# Nanobody mutations against a stress responsive alpha/beta barrel protein

The target is a stress responsive alpha/beta barrel protein from Ilumatobacteraceae, possibly a single domain of it.

Target sequence: MPFRHVVMFEFDEHVDDEHIERLRDALSALPPEIEEIRSYVHGRDVNISEGNYDYVVVADFDNVHGFIAYRDHPKHVLVIEELIKGHVVNRAAVQYQYGAH

Starting nanobody, numbered sequentially: QVQLVESGGGLVQAGGSLRLSCAASGITFIDAFIGWYRQAPGKERELVAGIVISTGYTYYADSVKGRFTISRDNAKNTVYLQMNSLKPEDTAVYYCAATDLENYLYDYWGQGTQVTVSS

Predicted structure:
Amino acid sequence: MPFRHVVMFEFDEHVDDEHIERLRDALSALPPEIEEIRSYVHGRDVNISEGNYDYVVVADFDNVHGFIAYRDHPKHVLVIEELIKGHVVNRAAVQYQYGAH
Amino acid sequence: QVQLVESGGGLVQAGGSLRLSCAASGITFIDAFIGWYRQAPGKERELVAGIVISTGYTYYADSVKGRFTISRDNAKNTVYLQMNSLKPEDTAVYYCAATDLENYLYDYWGQGTQVTVSS
Repeated sequence: MPFRHVVMFEFDEHVDDEHIERLRDALSALPPEIEEIRSYVHGRDVNISEGNYDYVVVADFDNVHGFIAYRDHPKHVLVIEELIKGHVVNRAAVQYQYGAH
Repeated sequence: QVQLVESGGGLVQAGGSLRLSCAASGITFIDAFIGWYRQAPGKERELVAGIVISTGYTYYADSVKGRFTISRDNAKNTVYLQMNSLKPEDTAVYYCAATDLENYLYDYWGQGTQVTVSS
């Protein structure tokens, strides 16, 4: 059953535009390396409304096992280790299945 | 409470071997990435080797490939770093660290163990 993972991050004050650019580039490089990814869209908040999170990732997989393979994939883990870990003030996530009827 | 306890450091001659251990408690071990980092005086901390516990996939820095081997014992919640053919350049404090791959708001670090390689 198709599986969608949605995660949003709020970053600390030390994350600047250059850091976000590096994160965007690193995340965009994942789909060619991780065959389980069926759809991968992400971006920074544009600050039109106040109180929003800073960055969102929406990732789709054929099933939950595809998500687990992505979660544990070494290329994805290195993005976490280099660019995300230690910079996140808040995280919010929702995961759901779709297309089942 | 999460605890990471390193052991196995010490003094060794160049060309020798050491085996470091990292015993983890208080985390969901199967969902973790466990890494060994090192920091020499005046240098930044670097990831030397790591393992994704669920899959057994391993990472090695280029400087240690072929000399260091990381392994896991899931029954003991423990990760090992076998360090062979040690060089004076490997002298550093070695830290075990854990990343929860379900939730990366926090990372966890051990206290470090000194490895000294004499020429």

All structures described here, and every gain, loss or tie, come from computation rather than measurement.

## The CDR3 and CDR2 loops

The first candidate has histidine in place of Tyr104 and asparagine in place of Asp107, both in the binder's CDR3, and is a poorer predicted binder than the starting design. The pair shrinks an aromatic side chain and removes a negative charge. Neither design docks reliably, so contacts cannot explain the difference, and the starting sequence remains the baseline.

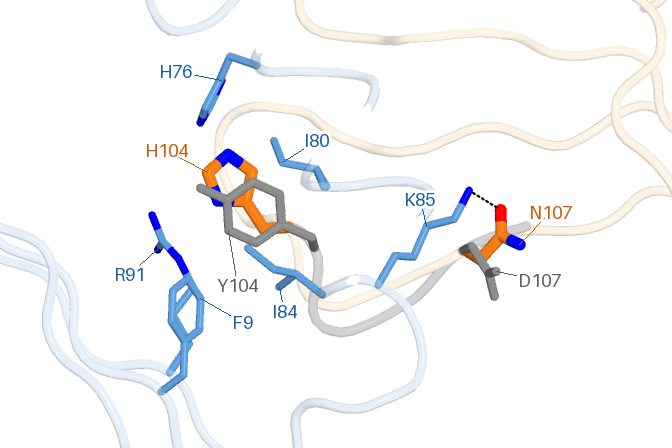
Histidine in place of Tyr104 and asparagine in place of Asp107, with target Phe9, Ile80, Ile84 and Arg91; old side chains are gray, new ones orange and target residues blue. In every panel, a dashed line is a polar contact in that particular model; only those that persist from model to model count as bonds in the text.

With asparagine in place of Thr55, in CDR2, the modelled interface improves. The threonine version has no dependable placement, whereas Asn55 forms a hydrogen bond to the backbone of target Asp72. Its amide reaches farther than a threonine hydroxyl and may help anchor the loop. This candidate becomes the baseline.

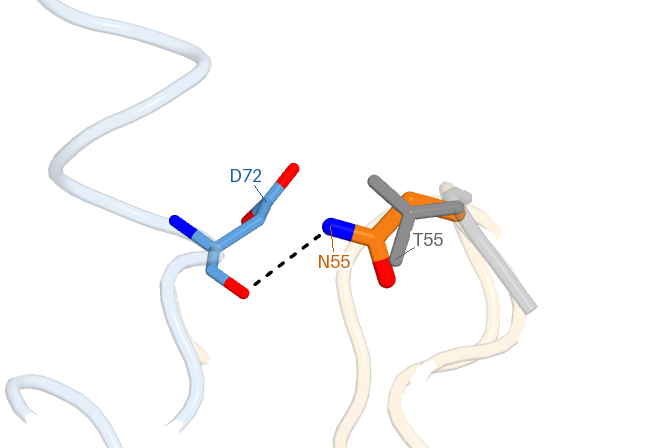
Asparagine in place of Thr55, with target Asp72.

Asparagine in place of Val52, also in CDR2, is predicted to impair binding severely. Val52 rests against target Asp72, and without it the nanobody has no well-defined position. A polar amide probably suits this packing site poorly, since it is costly to bury without hydrogen-bond partners. Valine stays.

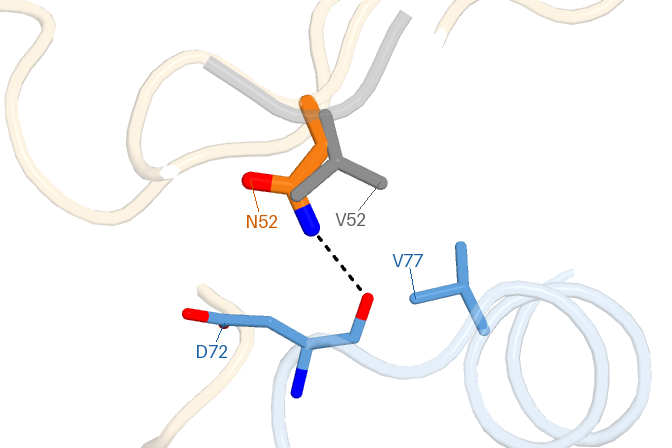
Asparagine in place of Val52, with target Asp72 and Val77.

For proline in place of Leu101, in CDR3, predicted affinity is much lower. The leucine makes a hydrophobic contact with Val77 on a target helix, while the proline candidate cannot be placed with confidence. Proline has less reach and restricts the backbone, so it may both lose the contact and distort the loop. The mutation is dropped.

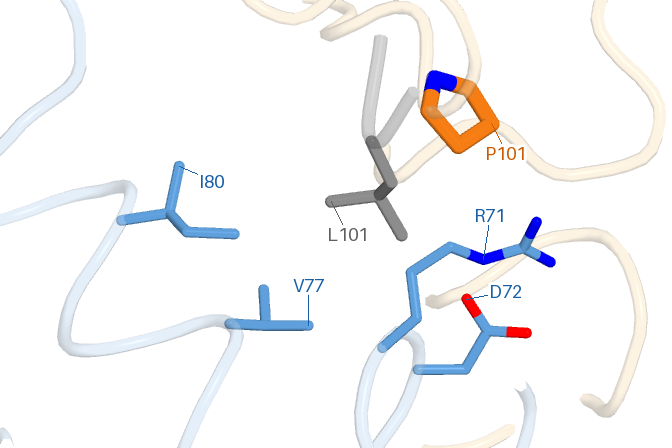
Proline in place of Leu101, laid onto the earlier design's pose, with target Arg71, Asp72, Val77 and Ile80.

Lysine in place of Asn55 is expected to reduce affinity. The asparagine's hydrogen bond to the backbone of target Asp72 gives way to an uncertain docking. A positive charge might seem attractive near an aspartate, but this site appears to need a short amide that meets the main chain. The baseline keeps Asn55.

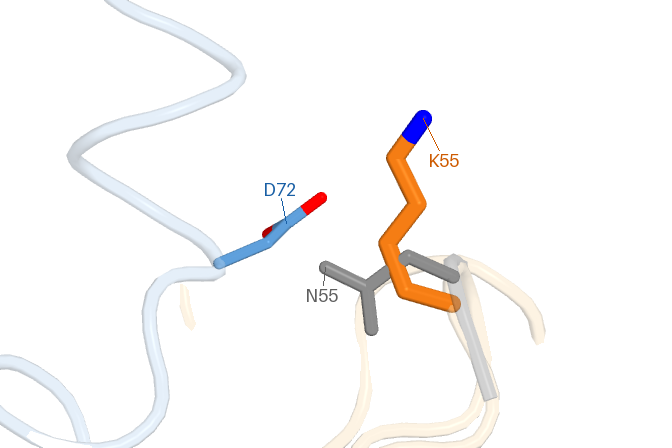
Lysine in place of Asn55, with target Asp72.

## Around target Arg71 and Pro74

The next candidate combines glycine in place of Asp31, in CDR1, with aspartate in place of Glu102, in CDR3, and is a better predicted binder. Asp31 lies against target Arg71 and forms a salt bridge with it, whereas Gly31 only grazes it. Asp102 retains the glutamate's packing and salt bridge with Arg71, along with its backbone hydrogen bond to target Arg91.

Binder Leu101 also gains contacts with target Arg71 and Asp72, and binder Tyr104 with Arg91. One acidic partner seems enough for Arg71, and the smaller residues may let CDR3 settle closer, though neither mutation can be credited alone. Both enter the baseline.

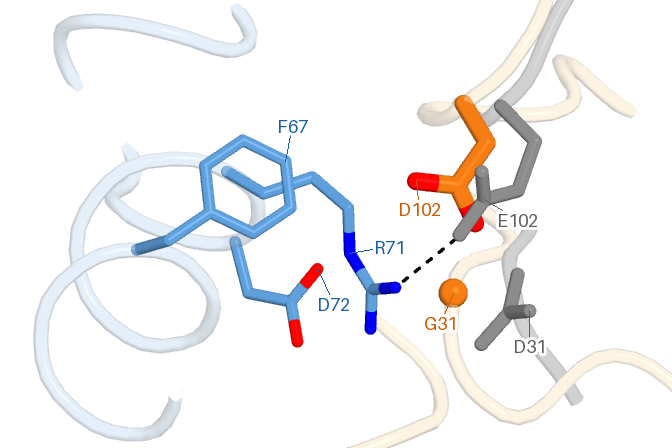
Glycine in place of Asp31 and aspartate in place of Glu102, with target Phe67, Arg71 and Asp72.

Phenylalanine in place of Tyr57, in CDR2, leaves predicted affinity about the same. Either ring lies against target Pro74, which suggests that the aromatic surface makes the contact and the hydroxyl adds little. Tyr57 is retained.

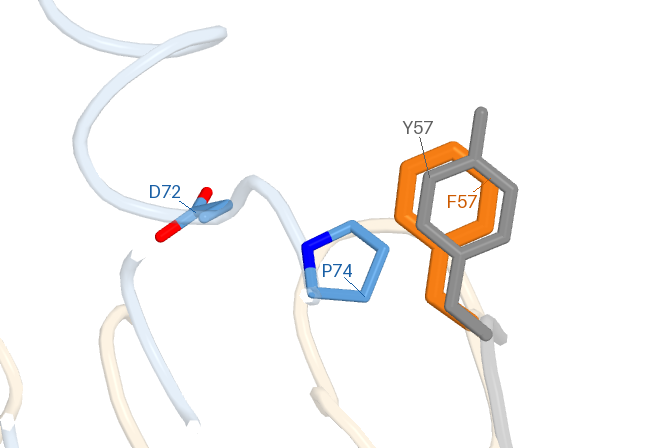
Phenylalanine in place of Tyr57, with target Asp72 and Pro74.

## The target surface around Ile80, Glu81 and Lys85

Isoleucine in place of Tyr104 is expected to enhance affinity. The tyrosine contacts target Phe9, Ile80, Ile84 and Arg91, where a helix meets the strands. Isoleucine keeps the nonpolar partners and exchanges Arg91 for Val88. A compact, branched hydrocarbon plausibly fits this hydrophobic patch better than a large ring with a polar tip. Ile104 joins the baseline.

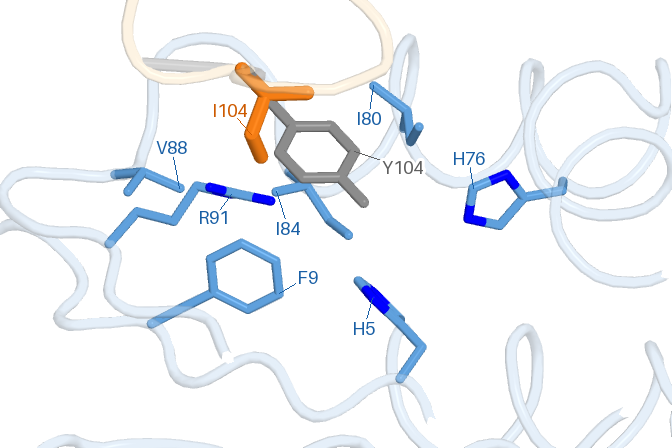
Isoleucine in place of Tyr104, with target Phe9, Ile80, Ile84, Val88 and Arg91.

With arginine in place of Phe33, in CDR1, the modelled interface deteriorates. The phenylalanine covers target Val77 and Glu81. Arginine forms a salt bridge with Glu81 but also brings its positive charge close to target Lys85, and binder Thr99 loses its hydrogen bonds to both. Binder Val52 and Tyr59 pick up contacts with Val77, yet the repulsion and lost interactions apparently outweigh the gains. Phe33 stays.

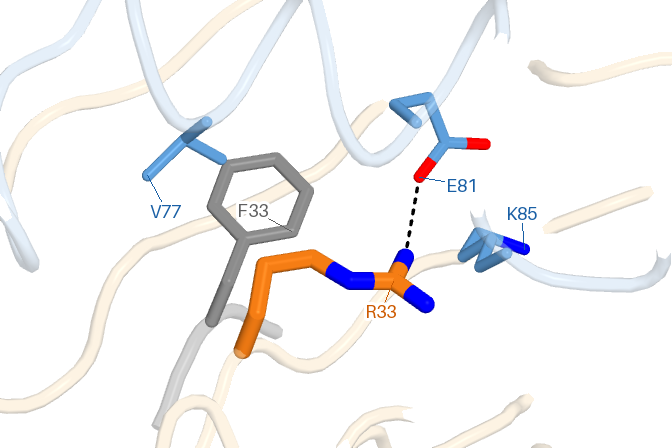
Arginine in place of Phe33, with target Val77, Glu81 and Lys85.

Pairing arginine in place of Phe33 with leucine in place of Thr99, in CDR3, gives no clear change in predicted binding relative to the baseline. Arg33 again pairs with target Glu81 and sits near Lys85. Leu99 packs against Lys85, replacing the threonine's hydrogen bonds to Glu81 and Lys85. Binder Val52 and Tyr59 again reach target Val77, and Tyr59 adds a hydrogen bond to Glu81.

Comparison with the previous candidate suggests that leucine offsets the cost of arginine, perhaps because it uses the hydrocarbon part of Lys85 once Thr99's hydrogen bonds are already gone. Neither mutation is carried forward.

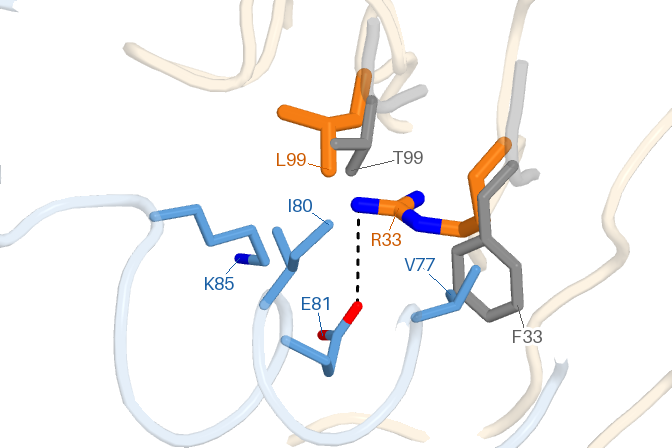
Arginine in place of Phe33 and leucine in place of Thr99, with target Val77, Ile80, Glu81 and Lys85.

## The target surface from Arg71 to Leu78 and the loops facing it

Phenylalanine in place of Tyr57, now on the baseline containing Ile104, is again neutral for predicted affinity. The ring still meets target Pro74, and the loss of a contact between binder Leu47 and target Glu81 has no evident cost. The tyrosine remains.

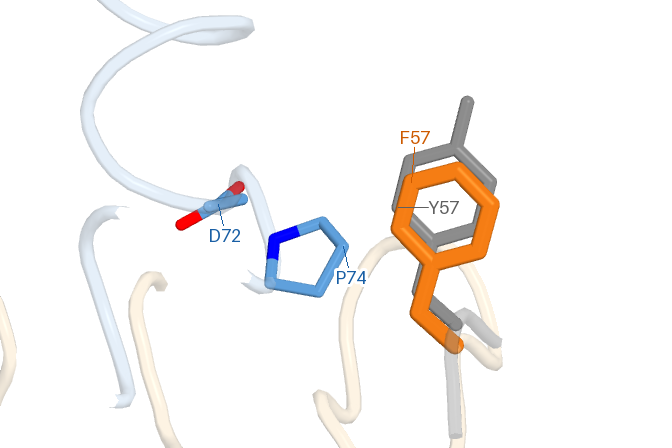
Phenylalanine in place of Tyr57, with target Asp72 and Pro74.

Glutamine in place of Ser54, in CDR2, makes a poorer predicted binder. Serine hydrogen-bonds to target Asp72, while glutamine merely brushes Arg71 and Asp72. The longer side chain probably cannot put its donor where the small hydroxyl sits, and it is not adopted.

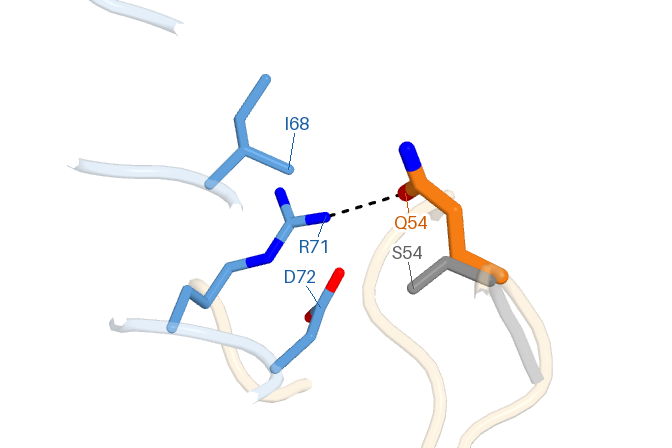
Glutamine in place of Ser54, with target Ile68, Arg71 and Asp72.

With lysine in place of Leu101 and tryptophan in place of Asp102, the modelled interface deteriorates sharply. In the baseline, Leu101 packs against target Arg71 and Val77, and Asp102 provides the salt bridge to Arg71 and the backbone hydrogen bond to Arg91. The candidate has no reliable binding position. Lysine could repel Arg71, and bulky tryptophan cannot replace the salt bridge, but their separate effects are unknown. Both are discarded.

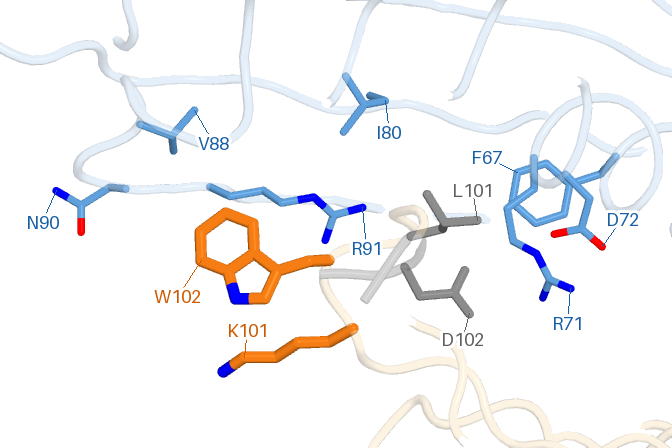
Lysine in place of Leu101 and tryptophan in place of Asp102, with target Arg71, Asp72, Ile80 and Arg91.

For isoleucine in place of Tyr59, in CDR2, predicted affinity is essentially unchanged. Tyrosine contacts target Leu78, whereas isoleucine reaches Pro74 and Val77 as well, and binder Tyr37 gains packing against target Glu81. This nonpolar stretch seems to accept either shape, and the added contacts bring no clear benefit. The baseline keeps Tyr59.

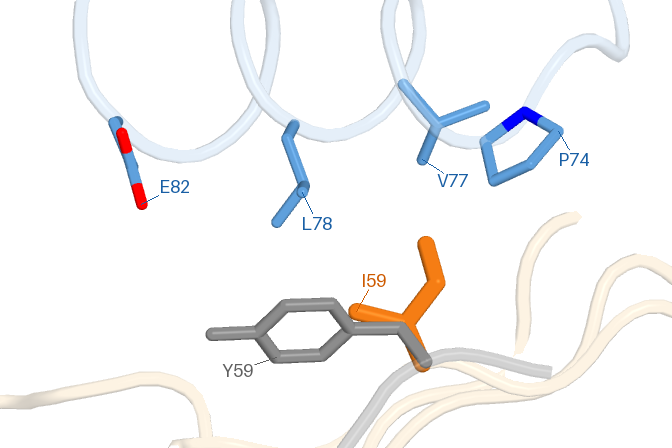
Isoleucine in place of Tyr59, with target Pro74, Val77 and Leu78.

Aspartate in place of Ser54 is predicted to impair binding. The serine's hydrogen bond to target Asp72 is replaced by two negative charges lying close together. Together with the glutamine result, this points to a need for a small, neutral donor, so Ser54 stays.

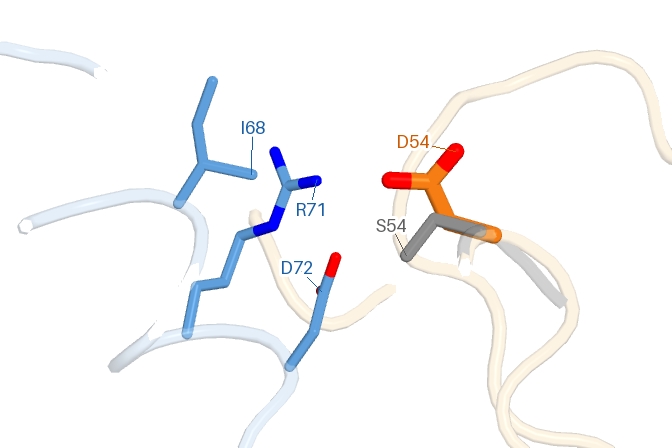
Aspartate in place of Ser54, with target Ile68, Arg71 and Asp72.

Predicted affinity is higher with isoleucine in place of Val52. Valine packs only against target Asp72, while isoleucine extends that contact to Pro74 and Val77. The extra carbon probably fills space against a nonpolar surface, which also fits the heavy predicted cost of asparagine here. This candidate becomes the baseline.

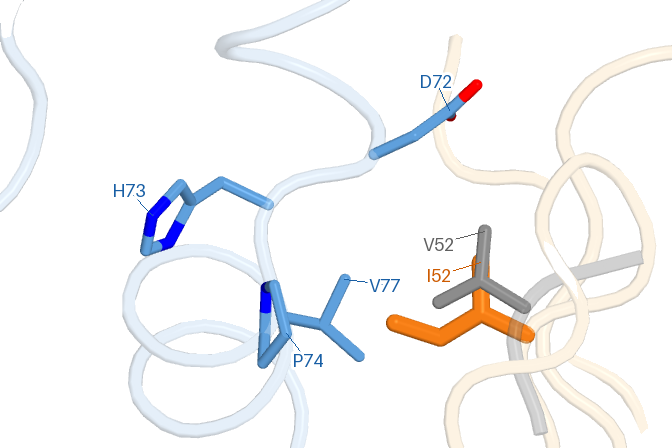
Isoleucine in place of Val52, with target Asp72, His73, Pro74 and Val77.

Valine in place of Ile34, in CDR1, leaves the modelled interface about as good as before. Neither side chain touches the target consistently. Elsewhere, binder Tyr37 gains a hydrogen bond to target Lys85, binder Asn103 and Leu105 gain contacts with target Arg91, and binder Thr99 loses its hydrogen bond to target Glu81. These indirect shifts give no net advantage, and Ile34 is kept.

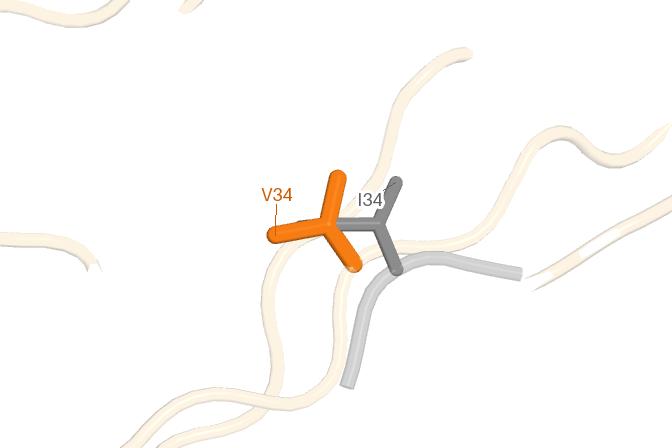
Valine in place of Ile34, with no target residue near enough to be drawn.

## The whole interface

The best design overall carries Gly31, Ile52, Asn55, Asp102 and Ile104. It is a far better predicted binder than the starting nanobody, and its interface is modelled with confidence.

Final sequence: QVQLVESGGGLVQAGGSLRLSCAASGITFIGAFIGWYRQAPGKERELVAGIIISNGYTYYADSVKGRFTISRDNAKNTVYLQMNSLKPEDTAVYYCAATDLDNILYDYWGQGTQVTVSS

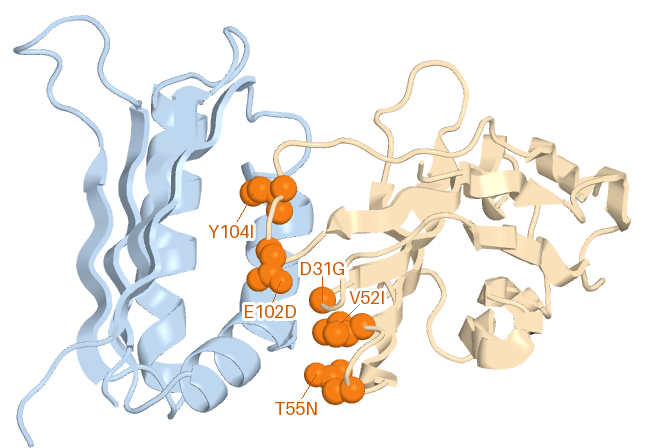
The final complex, with the target in pale blue, the binder in pale orange and the side chains that differ from the start as orange spheres.

Around target Asp72, the predictions favor short, neutral hydrogen-bond donors: binder Ser54, and Asn55 for the target backbone. They also favor an acidic partner for target Arg71, supplied by binder Asp102, whose backbone bonds to target Arg91. With Asp102 present, a second acid at binder position 31 appears unnecessary.

Hydrophobic side chains are favored over much of the remaining surface. Binder Phe33, Ile52 and Leu101 converge on target Val77. Binder Ile104 covers target Phe9, Ile80 and Ile84, while binder Leu105 lies along target Val88, Val89 and Asn90. There is more latitude opposite target Pro74 and Leu78, where binder position 57 accepts tyrosine or phenylalanine and position 59 accepts tyrosine or isoleucine.

At the adjacent opposite charges of target Glu81 and Lys85, the best model uses neutral binder residues. Thr99 hydrogen-bonds to both, and the framework contributes Tyr37, bonded to Glu81, and Trp109, packed against Lys85.

In the binder, the predictions argue against a polar amide at position 52, a long or acidic side chain at 54, lysine at 55, proline at 101, and lysine at 101 combined with tryptophan at 102. They also disfavor arginine alone at 33, where a salt bridge to target Glu81 comes with a like charge beside Lys85.